Interviewer: The target is ribonuclease VapC from Salinarimonas: METDGDLLDGTTAYLDANILIAFVERRHERLLGIVARARAGRISLVTSELTLAEVIVGPMRDGASELLSQYRELFSQPDLLDVAPVTRAVLERSGEIRAGDGVKLADAIHLATAEIAGCKVFLSSDRRIRPRAPMIRIGIEAVVDGR

The starting binder is this nanobody: QVQLQESGGGLVQAGGSLTLSCAVSGLTSSINLVGWFRQAPGKEREFVAAIRWLYEKPYYTDSVKGRFTISRDNAKNTVFLQMNSLKPEDTAVYYCAAATRRSGRRLTGADDYDYWGQGTQVTVSS

Predicted starting complex, target first:
């Protein structure tokens, strides 16, 4: 049964490292649609400067200079992807999340960043991620291909 | 409602400096972006600079990088545009604009900004 609409249109969505890897490296069709909608101004995409550190490890280790260049270009397009700084407020909030939920530091920083940036959706394939209401986690399978 | 009031425009010689101010009032809790746009005679309104409201990350169009600085004073809800090394081509009416989290998707797209000031004239003489 198809839903009455896409949960992403008109919202601000946070992308974790695995989602960005799926977009850049695996060219997942639903994520290509999300990016097209963001270019059209229908959704806002947010991630963290921490995410850059996570996604470039593999390309740097493997000497994959073309892939590394693709990530750098993606993170330099502020109309497409809002790359939020890791501020003291983010770090303090991440500590509160970790104290309550015991999540890994990187996950807590992503969750805190999404909260502070005002994201309504946390896009992640990790079902263990539990954003604080009213933010919800959705997986790629819940994303409808856009125009 | 959000209200924006620009100030600080005027006449300056090439190479000079001006600081524009944008006082932000009203329901400021929903603001995501505050930006500066400018419109020269016979031209479309164009993006100059923007700042993310909460974490204060600045962005600039290429032609002003290194010359202009956007900043925020949280205590006063005021956004500043410090303009140095001004050139005649910087002559324009400068507008302050604000976008909310629900509408502002692109920092450079004027259509994504919900609230606008009345503008302040900057004239750079050669």
């Amino acid at each position: 049964m198809e839903t009455d609409g896409d949960l992403l249109d008109g919202t601000t969505a946070y992308l974790d490292a695995n989602i960005l890897i799926a977009f850049v490296e695996r060219r997942h069709e639903r994520l290509l649609g999300i990016v097209a909608r963001a270019r059209a101004g229908r959704i806002s995409l947010v991630t963290s400067e921490l995410t850059l550190a996570e996604v470039i490890v593999g390309p740097m280790r493997d000497g994959a200079s073309e892939l590394l260049s693709q990530y750098r270009e993606l993170f330099s397009q502020p109309d497409l992807l809002d790359v939020a700084p890791v501020t003291r407020a983010v770090l303090e909030r991440s500590g509160e999340i970790r104290a309550g939920d015991g999540v890994k530091l990187a996950d807590a920083i992503h969750l805190a960043t999404a909260e502070i940036a005002g994201c309504k959706v946390f896009l992640s394939s990790d079902r263990r991620i539990r954003p604080r209401a009213p933010m919800i986690r959705i997986g790629i399978e819940a994303v409808v291909d856009g125009r | 409602q959000v209200q924006l009031q620009e100030s600080g425009g005027g006449l300056v010689q090439a190479g000079g400096s001006l600081t524009l101010s944008c006082a932000v009032s009203g329901l400021t809790s929903s603001i995501n972006l505050v930006g500066w746009f400018r419109q020269a005679p016979g031209k479309e309104r164009e993006f100059v600079a923007a700042i993310r409201w909460l974490y204060e990350k600045p962005y600039y169009t290429d032609s002003v990088k290194g010359r202009f600085t956007i900043s925020r004073d949280n205590a006063k809800n005021t956004v500043f545009l410090q303009m140095n090394s001004l050139k005649p081509e910087d002559t324009a009416v400068y507008y302050c604009a604000a976008a909310t989290r629900r509408s502002g998707r692109r920092l450079t797209g004027a259509d994504d900004y919900d609230y606008w000031g009345q503008g302040t004239q900057v004239t750079v003489s050669s």

How does it sit?

Designer: All structures and outcomes here are computed predictions about the interface, not measurements. Numbering is sequential along each chain. In the binder's CDR2 loop, R52 and K57 form salt bridges with target D82 and E49 respectively, Y55 hydrogen-bonds to D82, and Y59 rests against target P78. In CDR3, R105 lies against target G41, while R106, L107 and T108 gather around target D79.

Interviewer: What do the binder mutations G104I and R105T do?

Designer: They weaken the modelled interaction. G104 only grazed target S44, and threonine may be too short to reach G41 as arginine did, but the candidate has no reliable pose to confirm that.

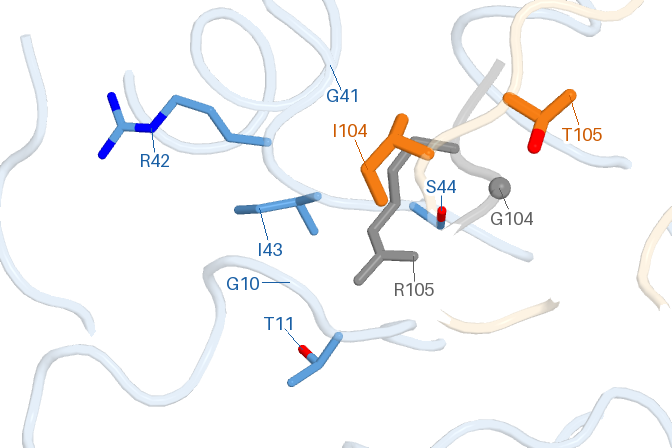
G104I and R105T near target G41 to S44, with old side chains gray, new ones orange and target residues blue. Each close-up shows one of several predicted models, with close polar atoms joined by dashes; the description keeps to bonds found in a majority of the models.

Interviewer: And Y59V with R106Y?

Designer: The modelled interaction gets far weaker, and the binder's placement is uncertain. The old side chains leaned on target P78 and D79. Losing a ring beside proline, or a positive charge beside aspartate, could be responsible.

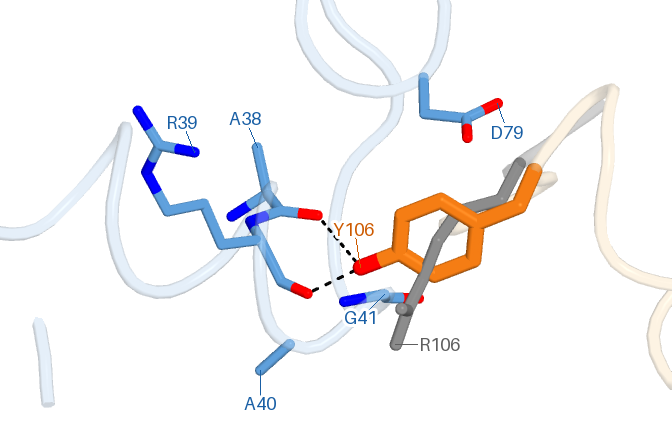
R106Y near target R39 and D79.

Interviewer: What about R105N with T108S?

Designer: This candidate is weaker in the model and finds no settled position. R105 met target G41, and T108 hydrogen-bonded to target D79. Serine keeps a hydroxyl, so the contacts offer no clear explanation.

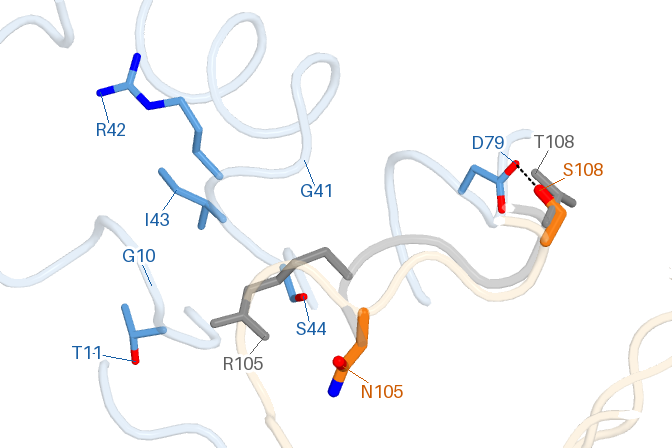
R105N and T108S near target G41, S44 and D79.

Interviewer: In CDR2, R52Q with Y55G?

Designer: A much weaker predicted interaction, with no dependable pose. Glutamine lacks the charge that paired with target D82, and glycine removes the ring covering target A84 and P85. Either loss could matter.

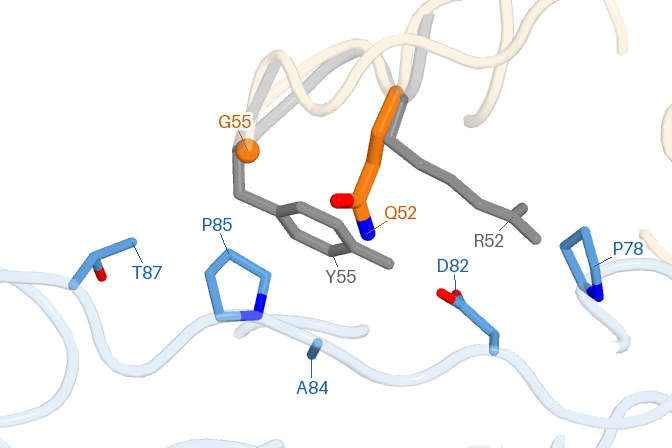
R52Q and Y55G overlaid on the earlier pose, near target D82, A84 and P85.

Interviewer: How does S103R with R105N fare?

Designer: The modelled interaction gets stronger, and this becomes the working design. Position 103 goes from no steady contact to brushing target G41. Where R105 lay against G41, N105 nestles against target S44 and D79 and hydrogen-bonds to the backbone of L45 and L80. Binder G104 gains a backbone hydrogen bond to S44. Asparagine's short amide seems suited to exposed backbone, although it fared differently alongside T108S, so the credit belongs to the pair.

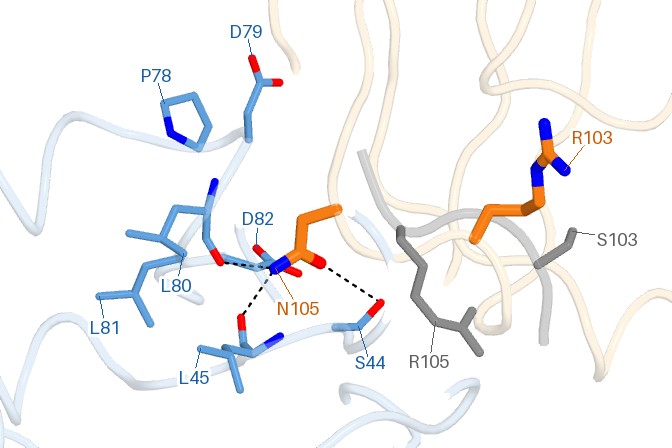
S103R and R105N, with target S44, L45, D79 and L80.

Interviewer: From there, Y55V and R102H?

Designer: The predicted interaction weakens sharply, leaving no trustworthy pose. R102 only skimmed target G10 and G41, whereas Y55 engaged D82, A84 and P85, so shrinking that ring to valine is the likelier cause.

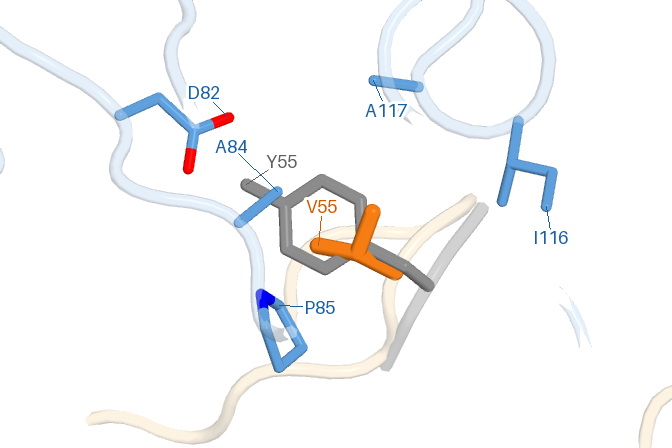
Y55V overlaid on the earlier pose, near target D82, A84 and P85.

Interviewer: What happens with R101T and G104F?

Designer: It is far weaker in the model, which cannot place it reliably. Both old residues hydrogen-bonded to target S44 through their backbones, and G104 also bonded to the backbone of G41. Phenylalanine may crowd that close approach.

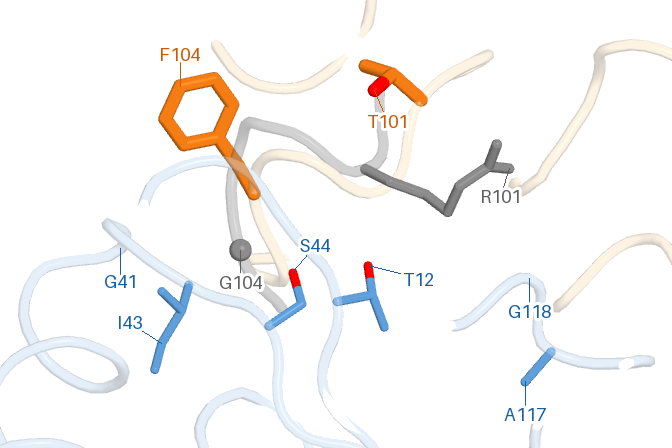
R101T and G104F near target T12, G41 and S44.

Interviewer: And R102Q with L107S?

Designer: The modelled interaction gets weaker. Q102 stays at the fringe, like the arginine before it. S107 keeps the backbone hydrogen bond to target D79 and adds another, but loses leucine's contact with target P78. Binder R101 gains a contact with target T12 and a salt bridge to D82. These additions may not repay the lost hydrophobic packing.

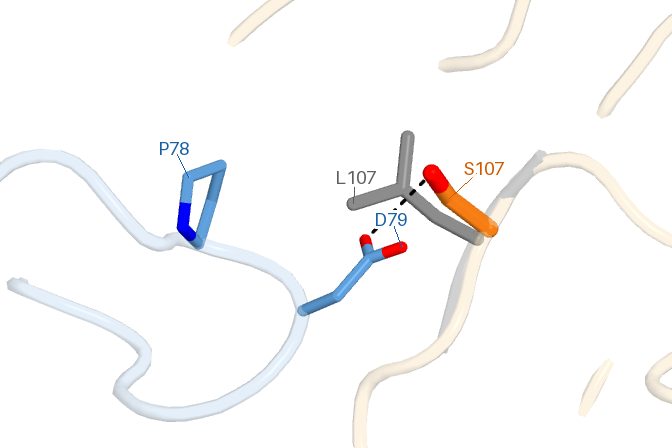
L107S beside target P78 and D79.

Interviewer: What about R103Y with N105T?

Designer: Predicted binding becomes much weaker, with no clear pose. R103 hardly met target G41, but N105 bonded to the backbone of L45 and L80, which threonine's shorter, branched side chain probably cannot reproduce.

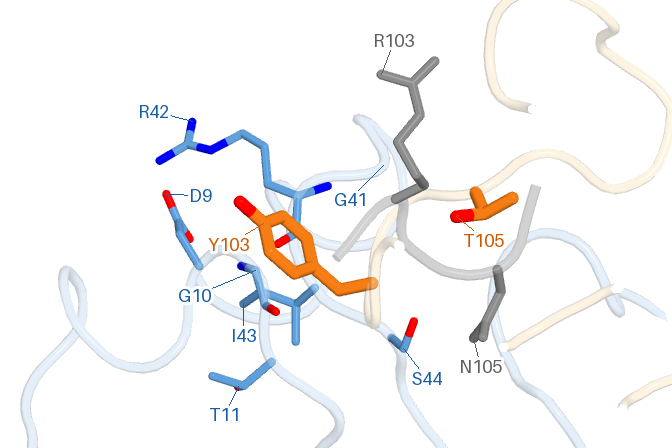
R103Y and N105T overlaid on the earlier pose, near target G10, G41 and S44.

Interviewer: K57M with G104V?

Designer: That greatly weakens the modelled interaction and leaves the placement unresolved. Methionine cannot make lysine's salt bridge to target E49 or its hydrogen bond to the V83 backbone. Valine also adds bulk where glycine approached target G41 and S44.

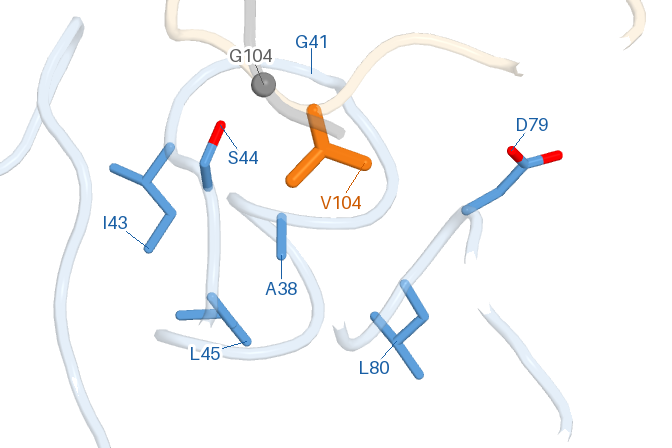
G104V near target G41, I43 and S44.

Interviewer: How about Y55F with E56G?

Designer: The model gives a far weaker interaction and no reliable pose. Phenylalanine drops the hydroxyl that bonded to target D82. E56 had no steady contact, but glycine there might loosen CDR2. This candidate cannot separate the two effects.

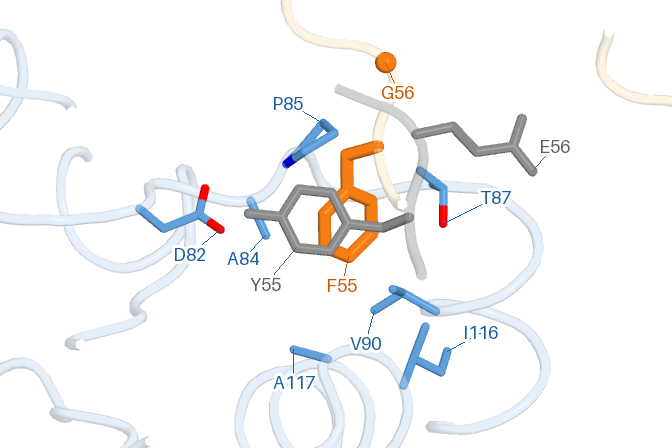
Y55F and E56G near target D82, A84 and P85.

Interviewer: And R103S with L107R?

Designer: Much weaker as modelled, with the binder's position in doubt. Position 103 loses the arginine that brushed target G41, and a long, charged side chain replaces the leucine against target P78, plausibly a poor match for proline's nonpolar ring.

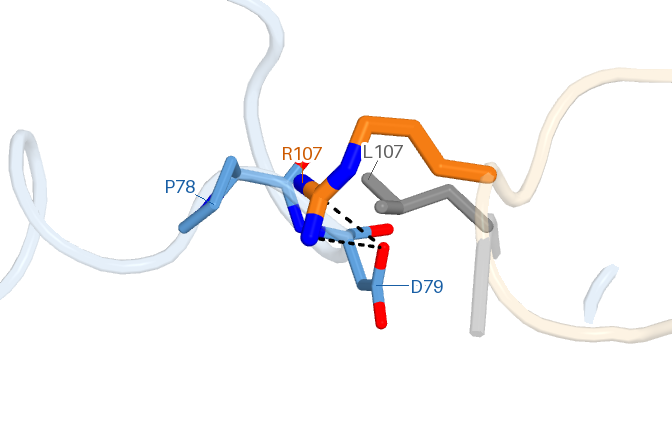
L107R beside target P78 and D79.

Interviewer: What do R52H and Y55R do?

Designer: They make the predicted interaction far weaker, and no firm pose emerges. R52 paired with target D82 and hydrogen-bonded to the P78 backbone, whereas histidine is shorter and mostly neutral. Arginine at 55 also gives up the ring against target A84 and P85.

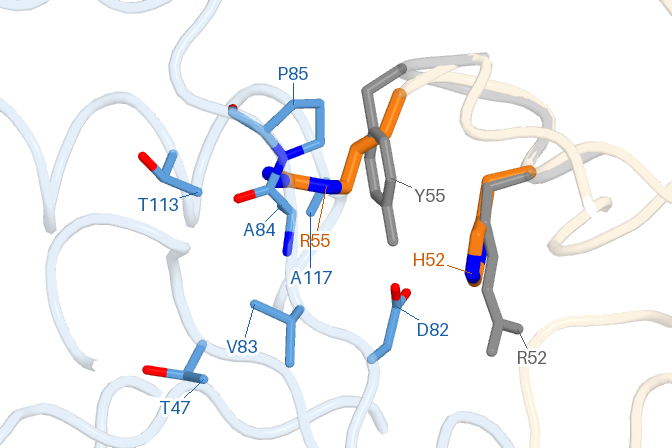
R52H and Y55R overlaid on the earlier pose, near target D82, A84 and P85.

Interviewer: R101L with R103K?

Designer: The modelled interaction is far weaker, without a credible pose. R101 bonded to target S44 through its backbone, and lysine preserves the charge of R103, which only grazed G41. The contacts don't explain so large a drop.

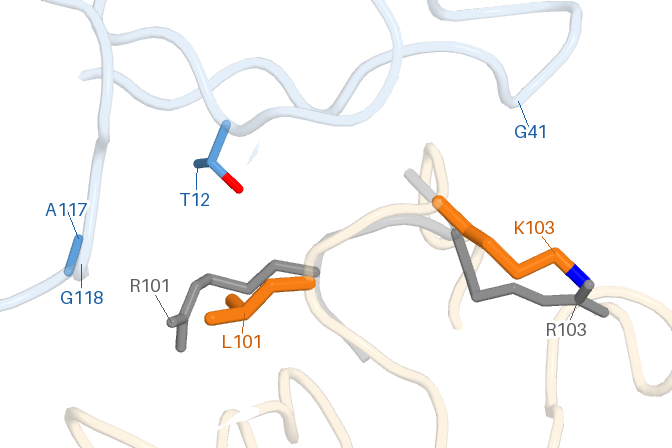
R101L and R103K near target T12, G41 and G118.

Interviewer: What about R102S with N105R?

Designer: Computed binding gets much weaker. Position 102 stays peripheral, while R105 merely brushes target G41 and S44, giving up asparagine's bonds to L45 and L80. Binder Y59 gains a hydrogen bond to target D82, but R52 and R101 lose theirs to target P78 and S44. This suggests that N105 helps seat the loop.

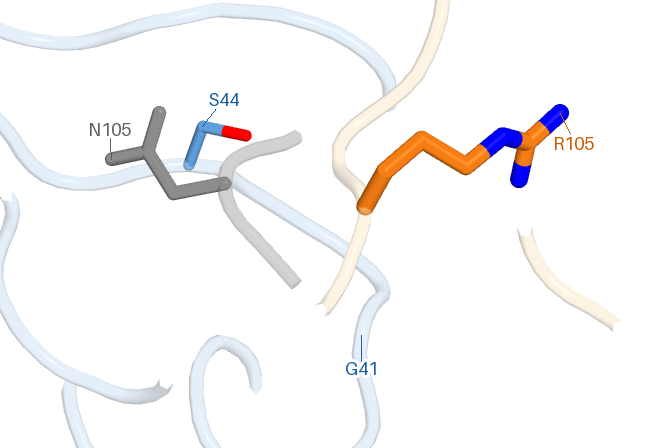
N105R near target G41 and S44, with the old binder overlaid on the new pose.

Interviewer: And L54M with R102G?

Designer: Together they strengthen the modelled interaction, and both enter the working design. L54 touched target A117, and methionine reaches I116 on that helix as well. G102 trades arginine's glancing contacts for a backbone hydrogen bond to target S44. Binder R103 gains one too, while R101 loses its own and settles against target G118. Glycine's flexibility may allow this rearrangement, though either mutation could supply the gain.

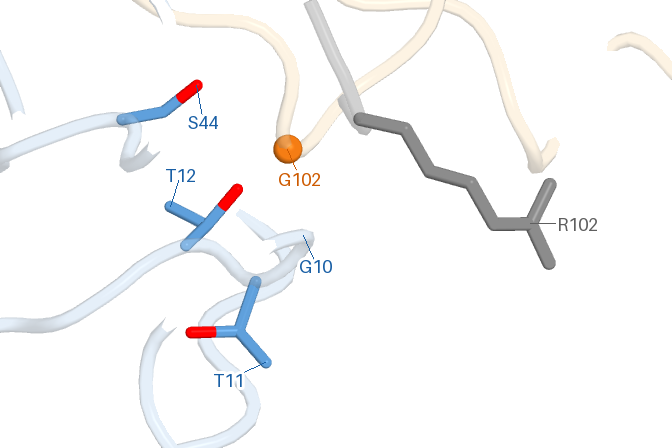
R102G near target G10, T12 and S44.

Interviewer: What happens with M54N and Y55F?

Designer: The modelled interaction gets stronger, so both are kept. N54 retains contact with target A117 and hydrogen-bonds to the backbone of I116 and A117. F55 loses tyrosine's bond to target D82, but its contacts extend beyond A84 and P85 to T87, V90, I116 and A117, a largely nonpolar patch that plausibly suits phenylalanine. Binder G104 gains a hydrogen bond to the target's I43 backbone. Since Y55F fared badly with E56G, its value may depend on its neighbours.

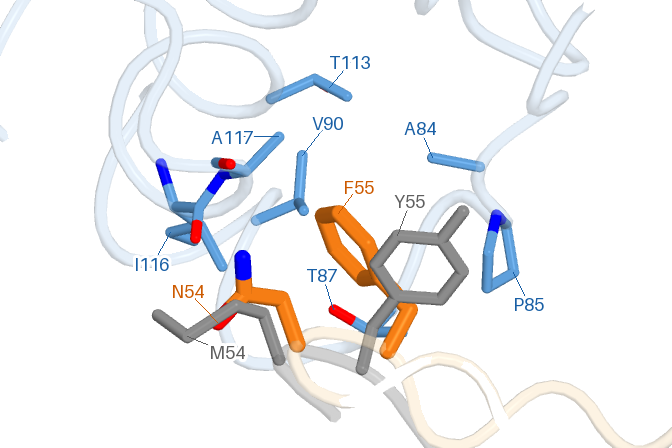
M54N and Y55F near target A84, P85, V90, I116 and A117.

Interviewer: Which design is best overall?

Designer: That last candidate, with a confidently predicted interface and a far stronger modelled interaction than the start. It carries L54N, Y55F, R102G, S103R and R105N: QVQLQESGGGLVQAGGSLTLSCAVSGLTSSINLVGWFRQAPGKEREFVAAIRWNFEKPYYTDSVKGRFTISRDNAKNTVFLQMNSLKPEDTAVYYCAAATRGRGNRLTGADDYDYWGQGTQVTVSS

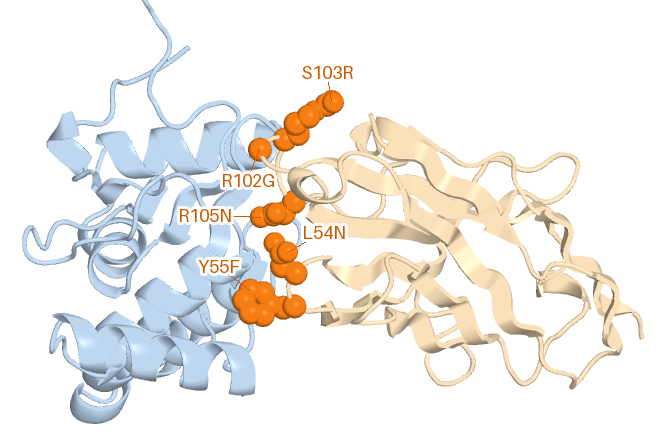
The final complex, with the target pale blue, the binder pale orange and side chains that differ from the start as orange spheres.

Interviewer: So what does this target want from a binder?

Designer: The predictions favor hydrogen bonds to its exposed backbone, supported by nonpolar packing. In the binder's CDR2, that means arginine at 52 for target D82, asparagine at 54 for the I116 and A117 backbone, a phenyl ring at 55 for the patch around A84 and V90, and lysine at 57 for the V83 backbone. Binder Y59 and L107 cover target P78. In CDR3, they favor glycines at 102 and 104, whose backbones meet target S44, and asparagine at 105 for the L45 and L80 backbone.

They disfavor bulk at 104, losing the ring at 55, polar replacements at 107, and giving up R52 or N105. Because the mutations all come in pairs, each single-position preference remains an inference.